# Nanobody substitutions against an OsmC family protein

Target, an OsmC family protein: MASETFVTFPGGKRVDTTIGNHVIRTDQPVASGGEDSAPSPFNLFMAAIGTCAGIYVLGFCQKRDLPTDGIRLRQRAHFDPETGVLARVELDIEVPPAFPEKYREALVRVADQCAVKKAIQAQPVFDVKTVVGA

Starting nanobody, numbered sequentially: QVQLQESGGGLVQSGGSLRLSCAASRNISEFVVMGWYRQAPGNQRELVASITGSGYEEYVDSVKGRFTISRDIAENTVYLQMNSLNPEDTAVYYCKGWILEFDIRVGYWGKGTQVTVSS

Predicted starting complex, target first:
Amino acid sequence: MASETFVTFPGGKRVDTTIGNHVIRTDQPVASGGEDSAPSPFNLFMAAIGTCAGIYVLGFCQKRDLPTDGIRLRQRAHFDPETGVLARVELDIEVPPAFPEKYREALVRVADQCAVKKAIQAQPVFDVKTVVGA
Amino acid sequence: QVQLQESGGGLVQSGGSLRLSCAASRNISEFVVMGWYRQAPGNQRELVASITGSGYEEYVDSVKGRFTISRDIAENTVYLQMNSLNPEDTAVYYCKGWILEFDIRVGYWGKGTQVTVSS
């Protein structure tokens, strides 16, 4: 379906996009000249990684009638000190003591299959140009 | 604008200890990674240790077990604890940090602090 989204500039350092019926807002911290009214674009990138792993965890649990109470994902990012580039993302799936031990490894394998992570690893090509609009 | 300022350098005997501090003009929680570098005369600047916003630490092999990087958010400072110093650790030590929340990656250097280890 819709392969187009539009990015617009409502003012200040805010940059918004619409995906279907959802408005996604971004801003910058005050120290960076923004108003801290919404997460930065990079925060949303990290959120996409975490929530994609999360929906795979949720799907695994729902299929097996396992409660998700007490389950959370702890995401930690590590950056290369030489370049400042994102170098490692750790995702810890925290489970309560009552969570069946036999599912722990399977849960990791399922979370590892997330489409966002796979898209990043596939290194898509970016084509950027200007087009004069109507 | 971001400023980093190192302190705590000086002259120390071989086997001694020294603690370097790097004070930042912005909240250190805004840095995605901060690190210590050193440059001995005639050499290129090299990474010594780094710490990420989530607390992950990395060290170059020559200092593992002897140096510890840490941060104190309340004091807005990154530290390098240097133990079991030897003359080969003699160098100017620099603090560096990267900020991401400006939409681009910007790296900031401190001015450096001299560490001299005598025999």

All structures and binding effects described here come from computational prediction rather than measurement.

## Trial 1: p.Tyr56Phe and p.Phe102Asn

What happens when the binder loses a hydroxyl in CDR2 and trades a CDR3 ring for an amide?

Result: The pair is predicted to be helpful and becomes the current lead. The starting nanobody cannot be placed reliably on the target, but now Phe56 rests against target His78, and Asn102 grazes target Lys13, Gln28 and Ser32. Either substitution could be responsible.

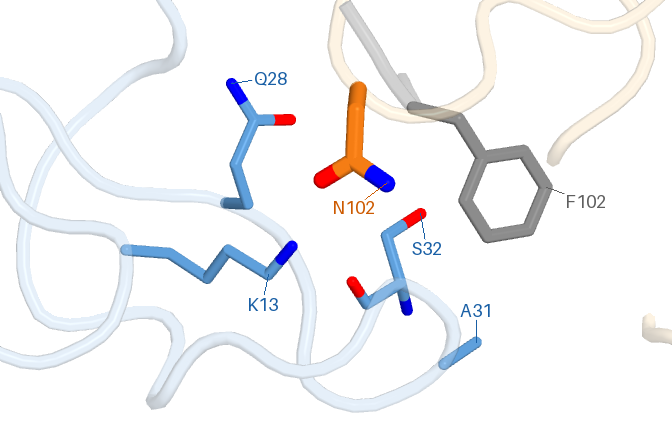
The p.Phe102Asn site, with the old side chain gray, the new one orange, and target Lys13, Gln28, Ala31 and Ser32 blue. Throughout, dashed lines are the polar contacts of just the one model drawn; the text follows the consensus of the predictions, so the two can differ.

## Trial 2: p.Val32Leu

How does a slightly longer aliphatic side chain fare in CDR1?

Result: Predicted to be helpful, it joins the current lead. Leucine, like valine, lies against target Phe79, and its extra reach may fit that ring better. Elsewhere, binder Asn102 settles against target Lys13.

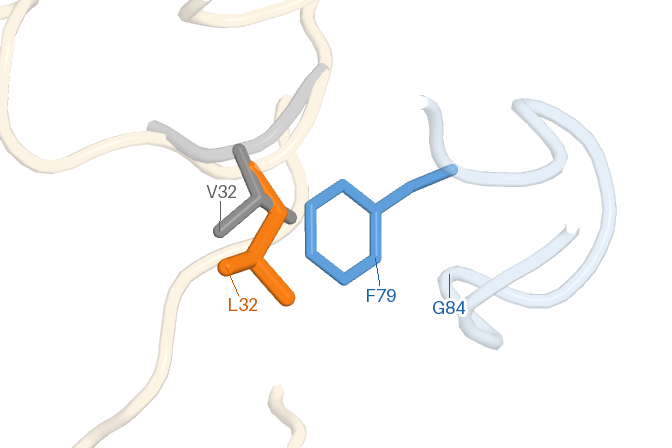
The p.Val32Leu site beside target Phe79 and Gly84.

## Trial 3: p.Leu32Asn and p.Leu100Ile

What if one binder leucine turns polar and another changes its branching?

Result: The combination is predicted to be harmful. Binder positions 32 and 100 still meet target Phe79 and Phe42, respectively, though perhaps less snugly. Binder Ser54 loses its hydrogen bond to the target Ala77 backbone, and Asn102 its packing against target Lys13.

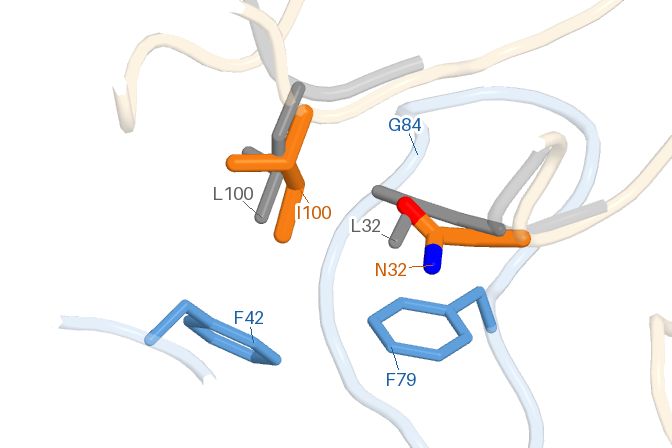
Substitutions p.Leu100Ile and p.Leu32Asn with target Phe42, Phe79 and Gly84.

## Trial 4: p.Arg26Lys and p.Ser54Asn

Do two substitutions that preserve charge and polarity matter?

Result: Together they are predicted to be harmful. Arg26 sits against target Ala31, which lysine only brushes. Asn54 keeps serine's contacts with target Arg76 and Ala77 but drops the hydrogen bond to target His78. Either loss could contribute.

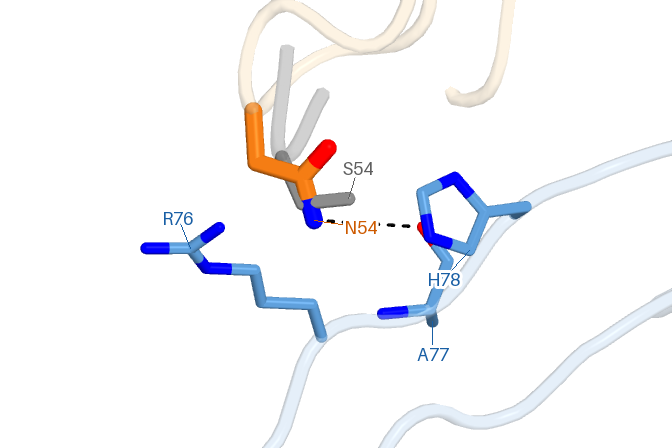
The p.Ser54Asn site near target Arg76, Ala77 and His78.

## Trial 5: p.Phe56Leu and p.Glu101Asp

What comes of a smaller hydrophobic residue in CDR2 and a shorter acid in CDR3?

Result: This pair is predicted to be helpful, and both enter the current lead. Leu56 takes over the ring's contact with target His78. Where Glu101 hardly reaches target Ser32, Asp101 hydrogen-bonds to it, and binder Asn102 gains a bond to that serine's backbone. These polar links may explain the gain, though neither substitution is tested alone.

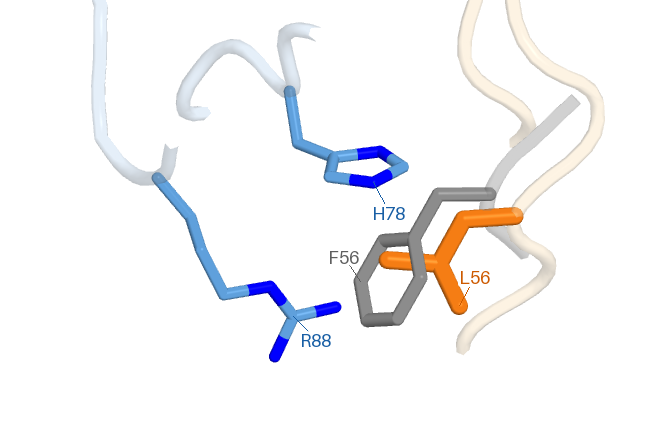
The p.Phe56Leu site with target His78 and Arg88.

## Trial 6: p.Trp98Ser and p.Leu100Phe

What if CDR3 gives up one aromatic side chain and acquires another?

Result: The exchange is predicted to be very harmful, leaving no reliable binding geometry. In the current lead, Trp98 covers the target loop from Pro81 to Gly84 and hydrogen-bonds to the Pro81 backbone, while Leu100 meets target Phe42. Serine probably cannot cover that loop, and phenylalanine may add crowding.

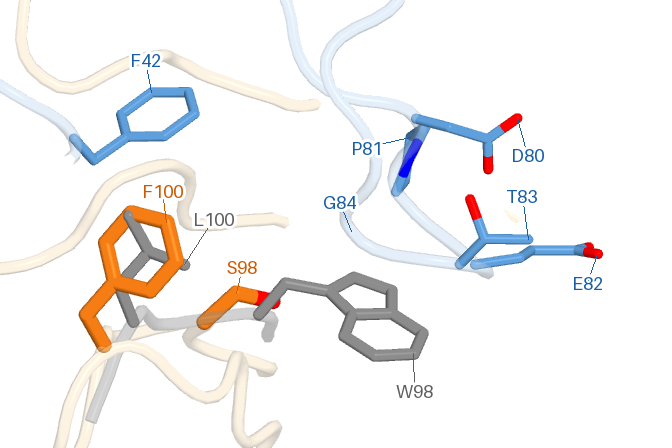
Substitutions p.Trp98Ser and p.Leu100Phe with target Phe42 and Asp80 through Gly84.

## Trial 7: p.Arg105Asn

How does a short, neutral amide compare with this CDR3 arginine?

Result: It is predicted to be harmless, with no real gain, so the current lead keeps Arg105. Arginine hydrogen-bonds to the target Thr83 backbone and lies along target Gly84 and Val85. Asparagine bonds to the Gly84 backbone instead, which may compensate.

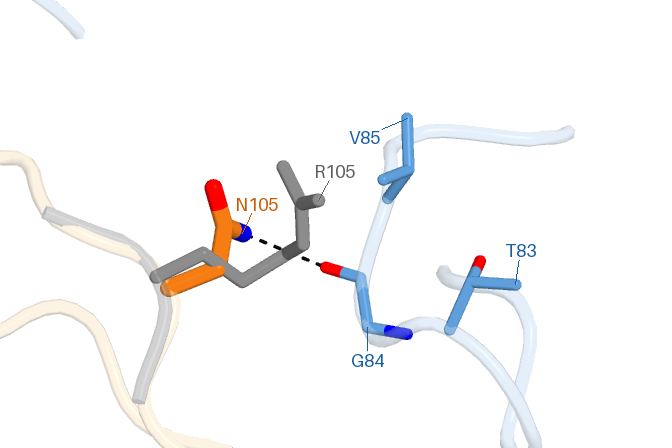
The p.Arg105Asn site beside target Thr83, Gly84 and Val85.

## Trial 8: p.Val33Ile and p.Asp103Leu

What follows from enlarging a CDR1 valine and replacing a CDR3 acid with leucine?

Result: The predicted effect is very harmful, and the binder's placement becomes uncertain. In the current lead, Val33 nestles against target Phe79 and Pro81. Asp103 touches target Pro41 and hydrogen-bonds to target Gln28 and the Phe42 backbone. A leucine side chain cannot form such bonds, although isoleucine's bulk could also matter.

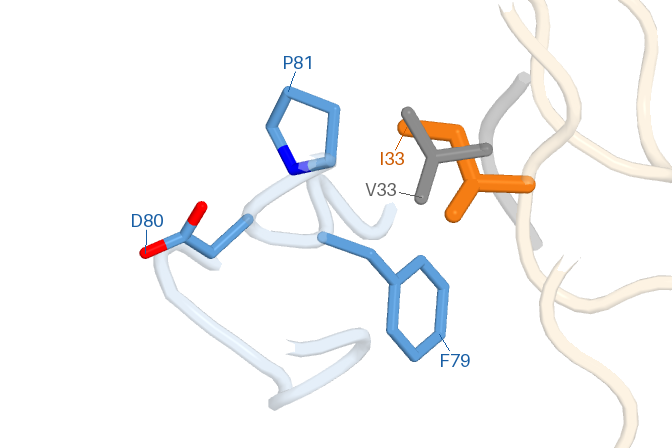
The p.Val33Ile site with target Phe79, Asp80 and Pro81.

## Trial 9: p.Ser54Leu and p.Asn102Glu

How does the binder respond to a greasier CDR2 and another negative charge in CDR3?

Result: These substitutions are predicted to be harmful. Leu54 retains serine's contact with target Arg76. Glu102 forms a salt bridge with target Lys13, replacing asparagine's packing and hydrogen bond there and its bond to the target Ser32 backbone. An attractive charge pair may not repay those losses.

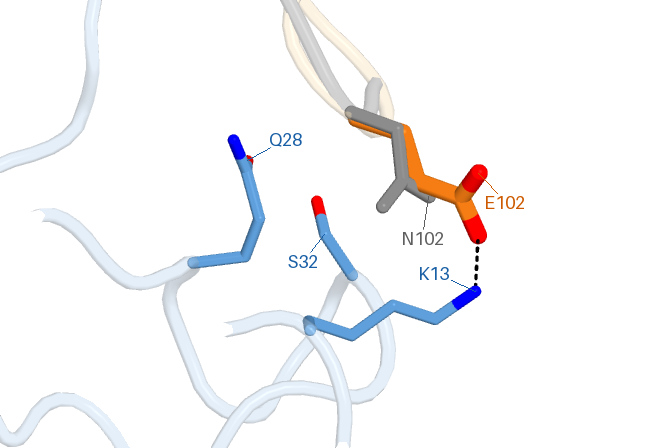
The p.Asn102Glu site near target Lys13, Gln28 and Ser32.

## Trial 10: p.Lys96Thr

What does a shorter, uncharged residue do at the base of CDR3?

Result: Threonine is predicted to be harmful. Lys96 only skims target Pro81 and Glu82, and Thr96 still skims Pro81. However, binder Tyr37 loses its hydrogen bond to the target Pro81 backbone, suggesting that lysine supports the interface indirectly.

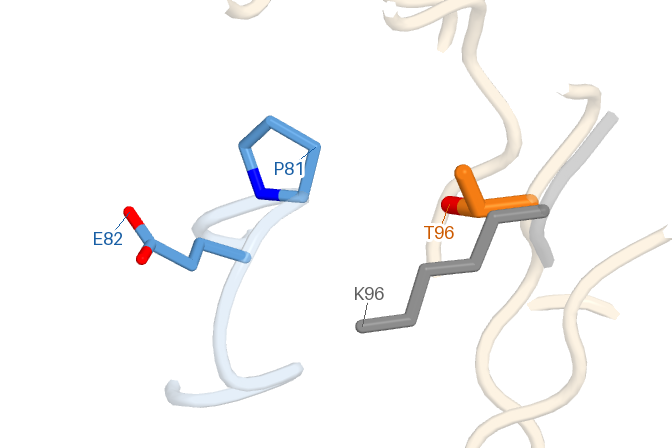
The p.Lys96Thr site beside target Pro81 and Glu82.

## Trial 11: p.Leu32Trp and p.Asp101Asn

What if a large ring enters CDR1 while a CDR3 acid becomes neutral?

Result: The pair is predicted to be very harmful, and no dependable complex emerges. In the current lead, Leu32 meets target Phe79 and Asp101 hydrogen-bonds to target Ser32. Crowding at the former site or weaker bonding at the latter is plausible.

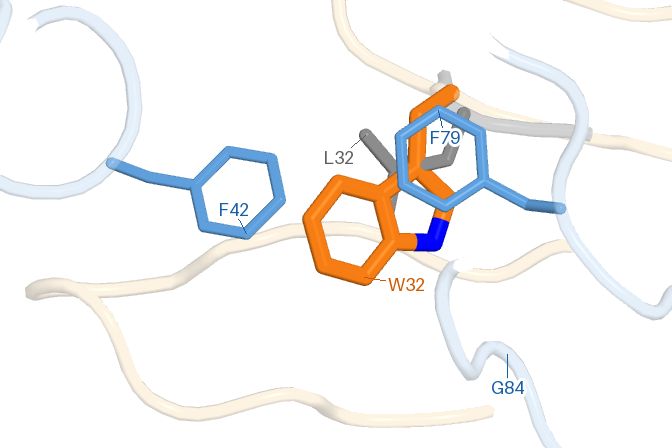
The p.Leu32Trp site with target Phe42, Phe79 and Gly84.

## Trial 12: p.Ser54Glu and p.Trp98Asn

How do an acid in CDR2 and an amide replacing the CDR3 tryptophan perform?

Result: They are predicted to be very harmful. Glu54 trades serine's packing against target Arg76 for glancing contact with Arg76 and Ala77. Asn98 keeps the bond to the target Pro81 backbone but covers only Gly84, hinting that tryptophan's breadth matters. Binder Thr52 also lets go of target His78, while Arg26 gains a bond to the target Ala31 backbone.

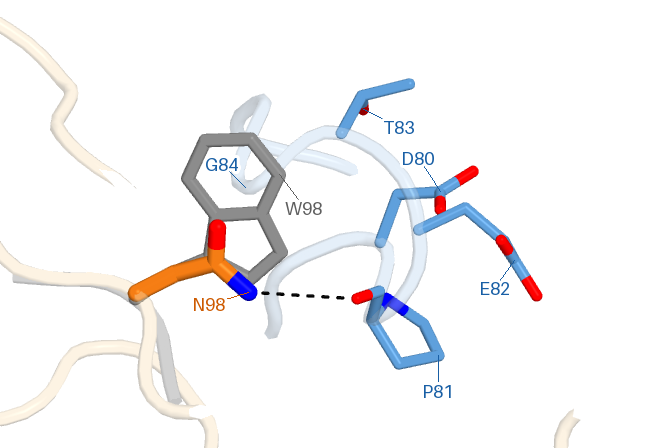
The p.Trp98Asn site along target Asp80 through Gly84.

## Trial 13: p.Asp101Glu and p.Arg105Phe

What happens when glutamate returns to CDR3 alongside a new aromatic ring?

Result: In the prediction, this is harmful. Phe105 adds contact with target Phe42 and Phe79 but lacks arginine's bond to the target Thr83 backbone. Binder positions 101 and 102 lose their hydrogen bonds to target Ser32, and Arg26 its packing against target Ala31. The added hydrophobic contact apparently cannot offset this.

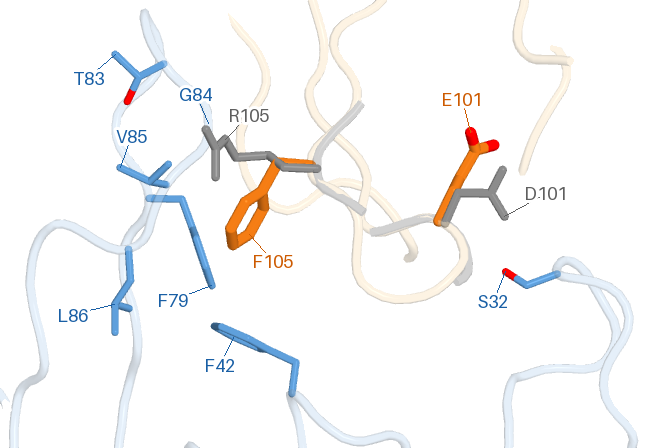
Substitutions p.Arg105Phe and p.Asp101Glu with target Ser32, Phe42, Phe79 and Thr83 through Leu86.

## Trial 14: p.Leu32Trp and p.Thr52Ser

How does tryptophan in CDR1 fare when CDR2 sheds a methyl group?

Result: This combination is predicted to be very harmful. Trp32 reaches target Phe42 as well as Phe79, but Ser52 scarcely contacts target His78, which threonine both leans on and hydrogen-bonds. Binder Arg26 and Ser54 lose their packing against target Ala31 and Arg76, respectively, possibly because the larger ring displaces the binder.

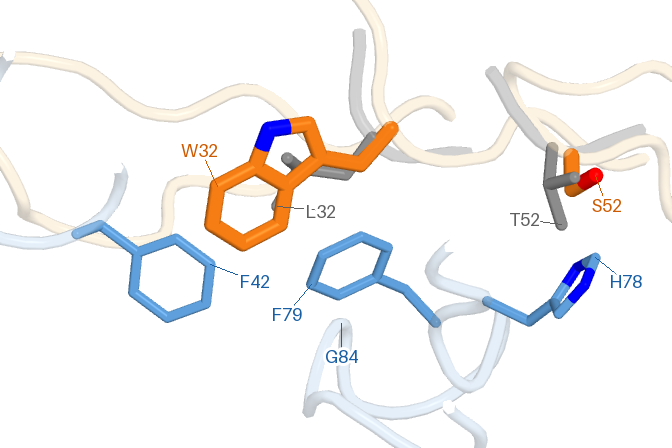
Substitutions p.Leu32Trp and p.Thr52Ser with target Phe42, His78, Phe79 and Gly84.

## Trial 15: p.Leu32Tyr and p.Ser50Phe

What do new aromatic rings in both CDR1 and CDR2 bring?

Result: Their joint effect is predicted to be very harmful. Tyr32 keeps contact with target Phe79 and adds packing and a backbone hydrogen bond at target Gly84. Phe50, like serine, meets target Pro81. Yet binder Thr52 loses its hold on target His78, and Arg26 its packing against target Ala31, perhaps through crowding.

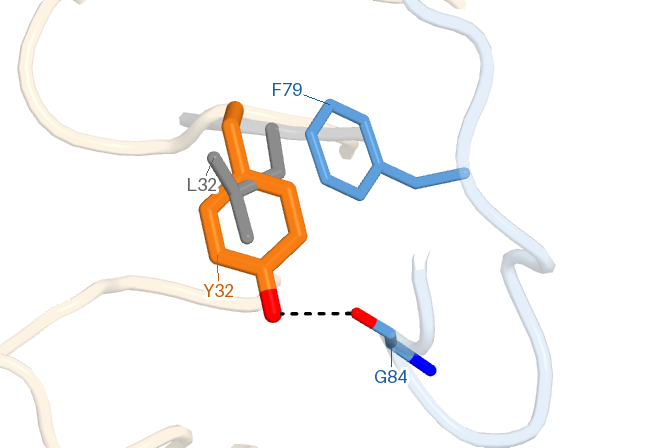
The p.Leu32Tyr site beside target Phe79 and Gly84.

## Trial 16: p.Ser50Leu and p.Trp98Thr

What if binder position 50 grows while position 98 shrinks?

Result: The trade is predicted to be very harmful and yields no trustworthy placement. Both Ser50 and Trp98 contact target Pro81 in the current lead, so resizing them together may spoil the fit around that proline.

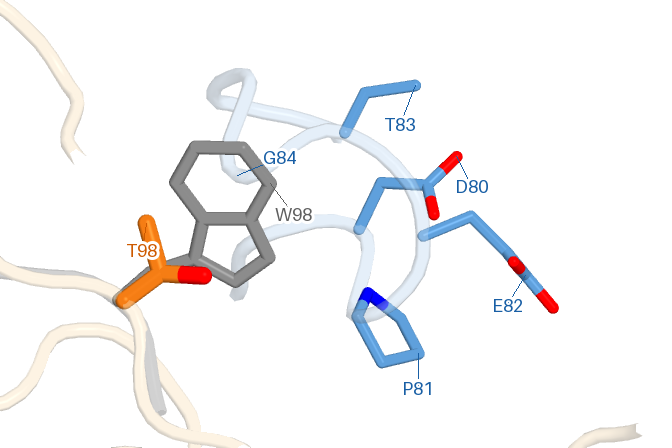
The p.Trp98Thr site, with the variant overlaid on the earlier design's pose, beside target Asp80 through Gly84.

## Trial 17: p.Arg26Lys and p.Leu32Thr

How does CDR1 do with a lysine and a small, polar threonine?

Result: The pair is predicted to be harmful. Lys26 only grazes target Ala31, whereas arginine rests against it and hydrogen-bonds to target Ser32. Binder Thr32 still meets target Phe79 but probably offers it less hydrophobic surface than leucine.

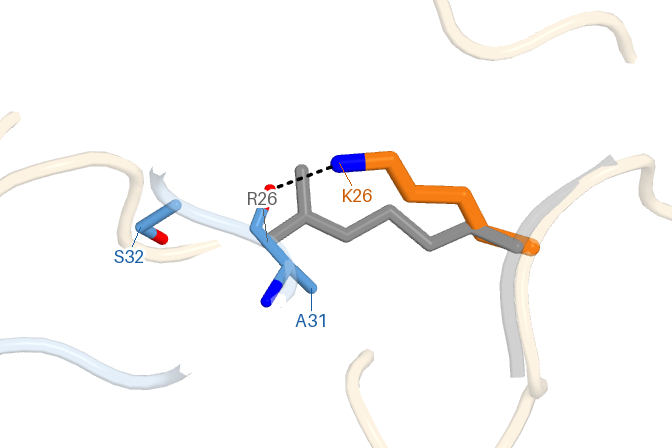
The p.Arg26Lys site near target Ala31 and Ser32.

## The design with p.Val32Leu, p.Tyr56Leu, p.Glu101Asp and p.Phe102Asn

The best design overall comes from trial 5. It is predicted to be far better than the start, with moderate confidence in its modelled interface.

Final sequence: QVQLQESGGGLVQSGGSLRLSCAASRNISEFLVMGWYRQAPGNQRELVASITGSGLEEYVDSVKGRFTISRDIAENTVYLQMNSLNPEDTAVYYCKGWILDNDIRVGYWGKGTQVTVSS

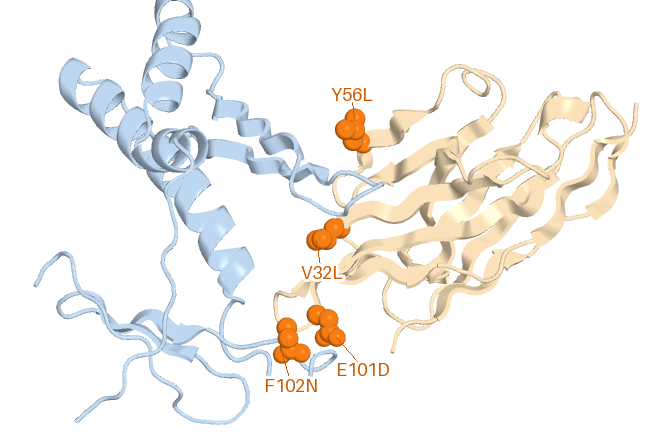
The whole final complex, with the target pale blue, the binder pale orange and side chains that differ from the start as orange spheres.

## What does this target want from a binder?

The predictions favor closely fitted packing along target His78 through Val85. Binder Leu32 and Val33 supply modest aliphatic side chains for target Phe79, while Thr52 and Leu56 engage target His78. Binder Tyr37, Leu47, the small Ser50 and the broad ring of Trp98 gather around target Pro81, with Lys96 apparently in support. Binder Leu100 covers target Phe42.

They also favor short polar side chains in CDR3: Asp101 for target Ser32, Asn102 for target Lys13 and Ser32, and Asp103 for target Gln28 and the Phe42 backbone. In CDR1, Arg26 reaches target Ala31 and Ser32. Binder position 105 accepts arginine or asparagine, each bonding to the target backbone.

The predictions disfavor threonine at binder position 96. Judging only from paired substitutions, they also argue against aromatic or polar residues at binder position 32, shrinking Trp98, enlarging Ser50 or Ser54, and giving up the CDR3 hydrogen bonds for a salt bridge or extra hydrophobic contact.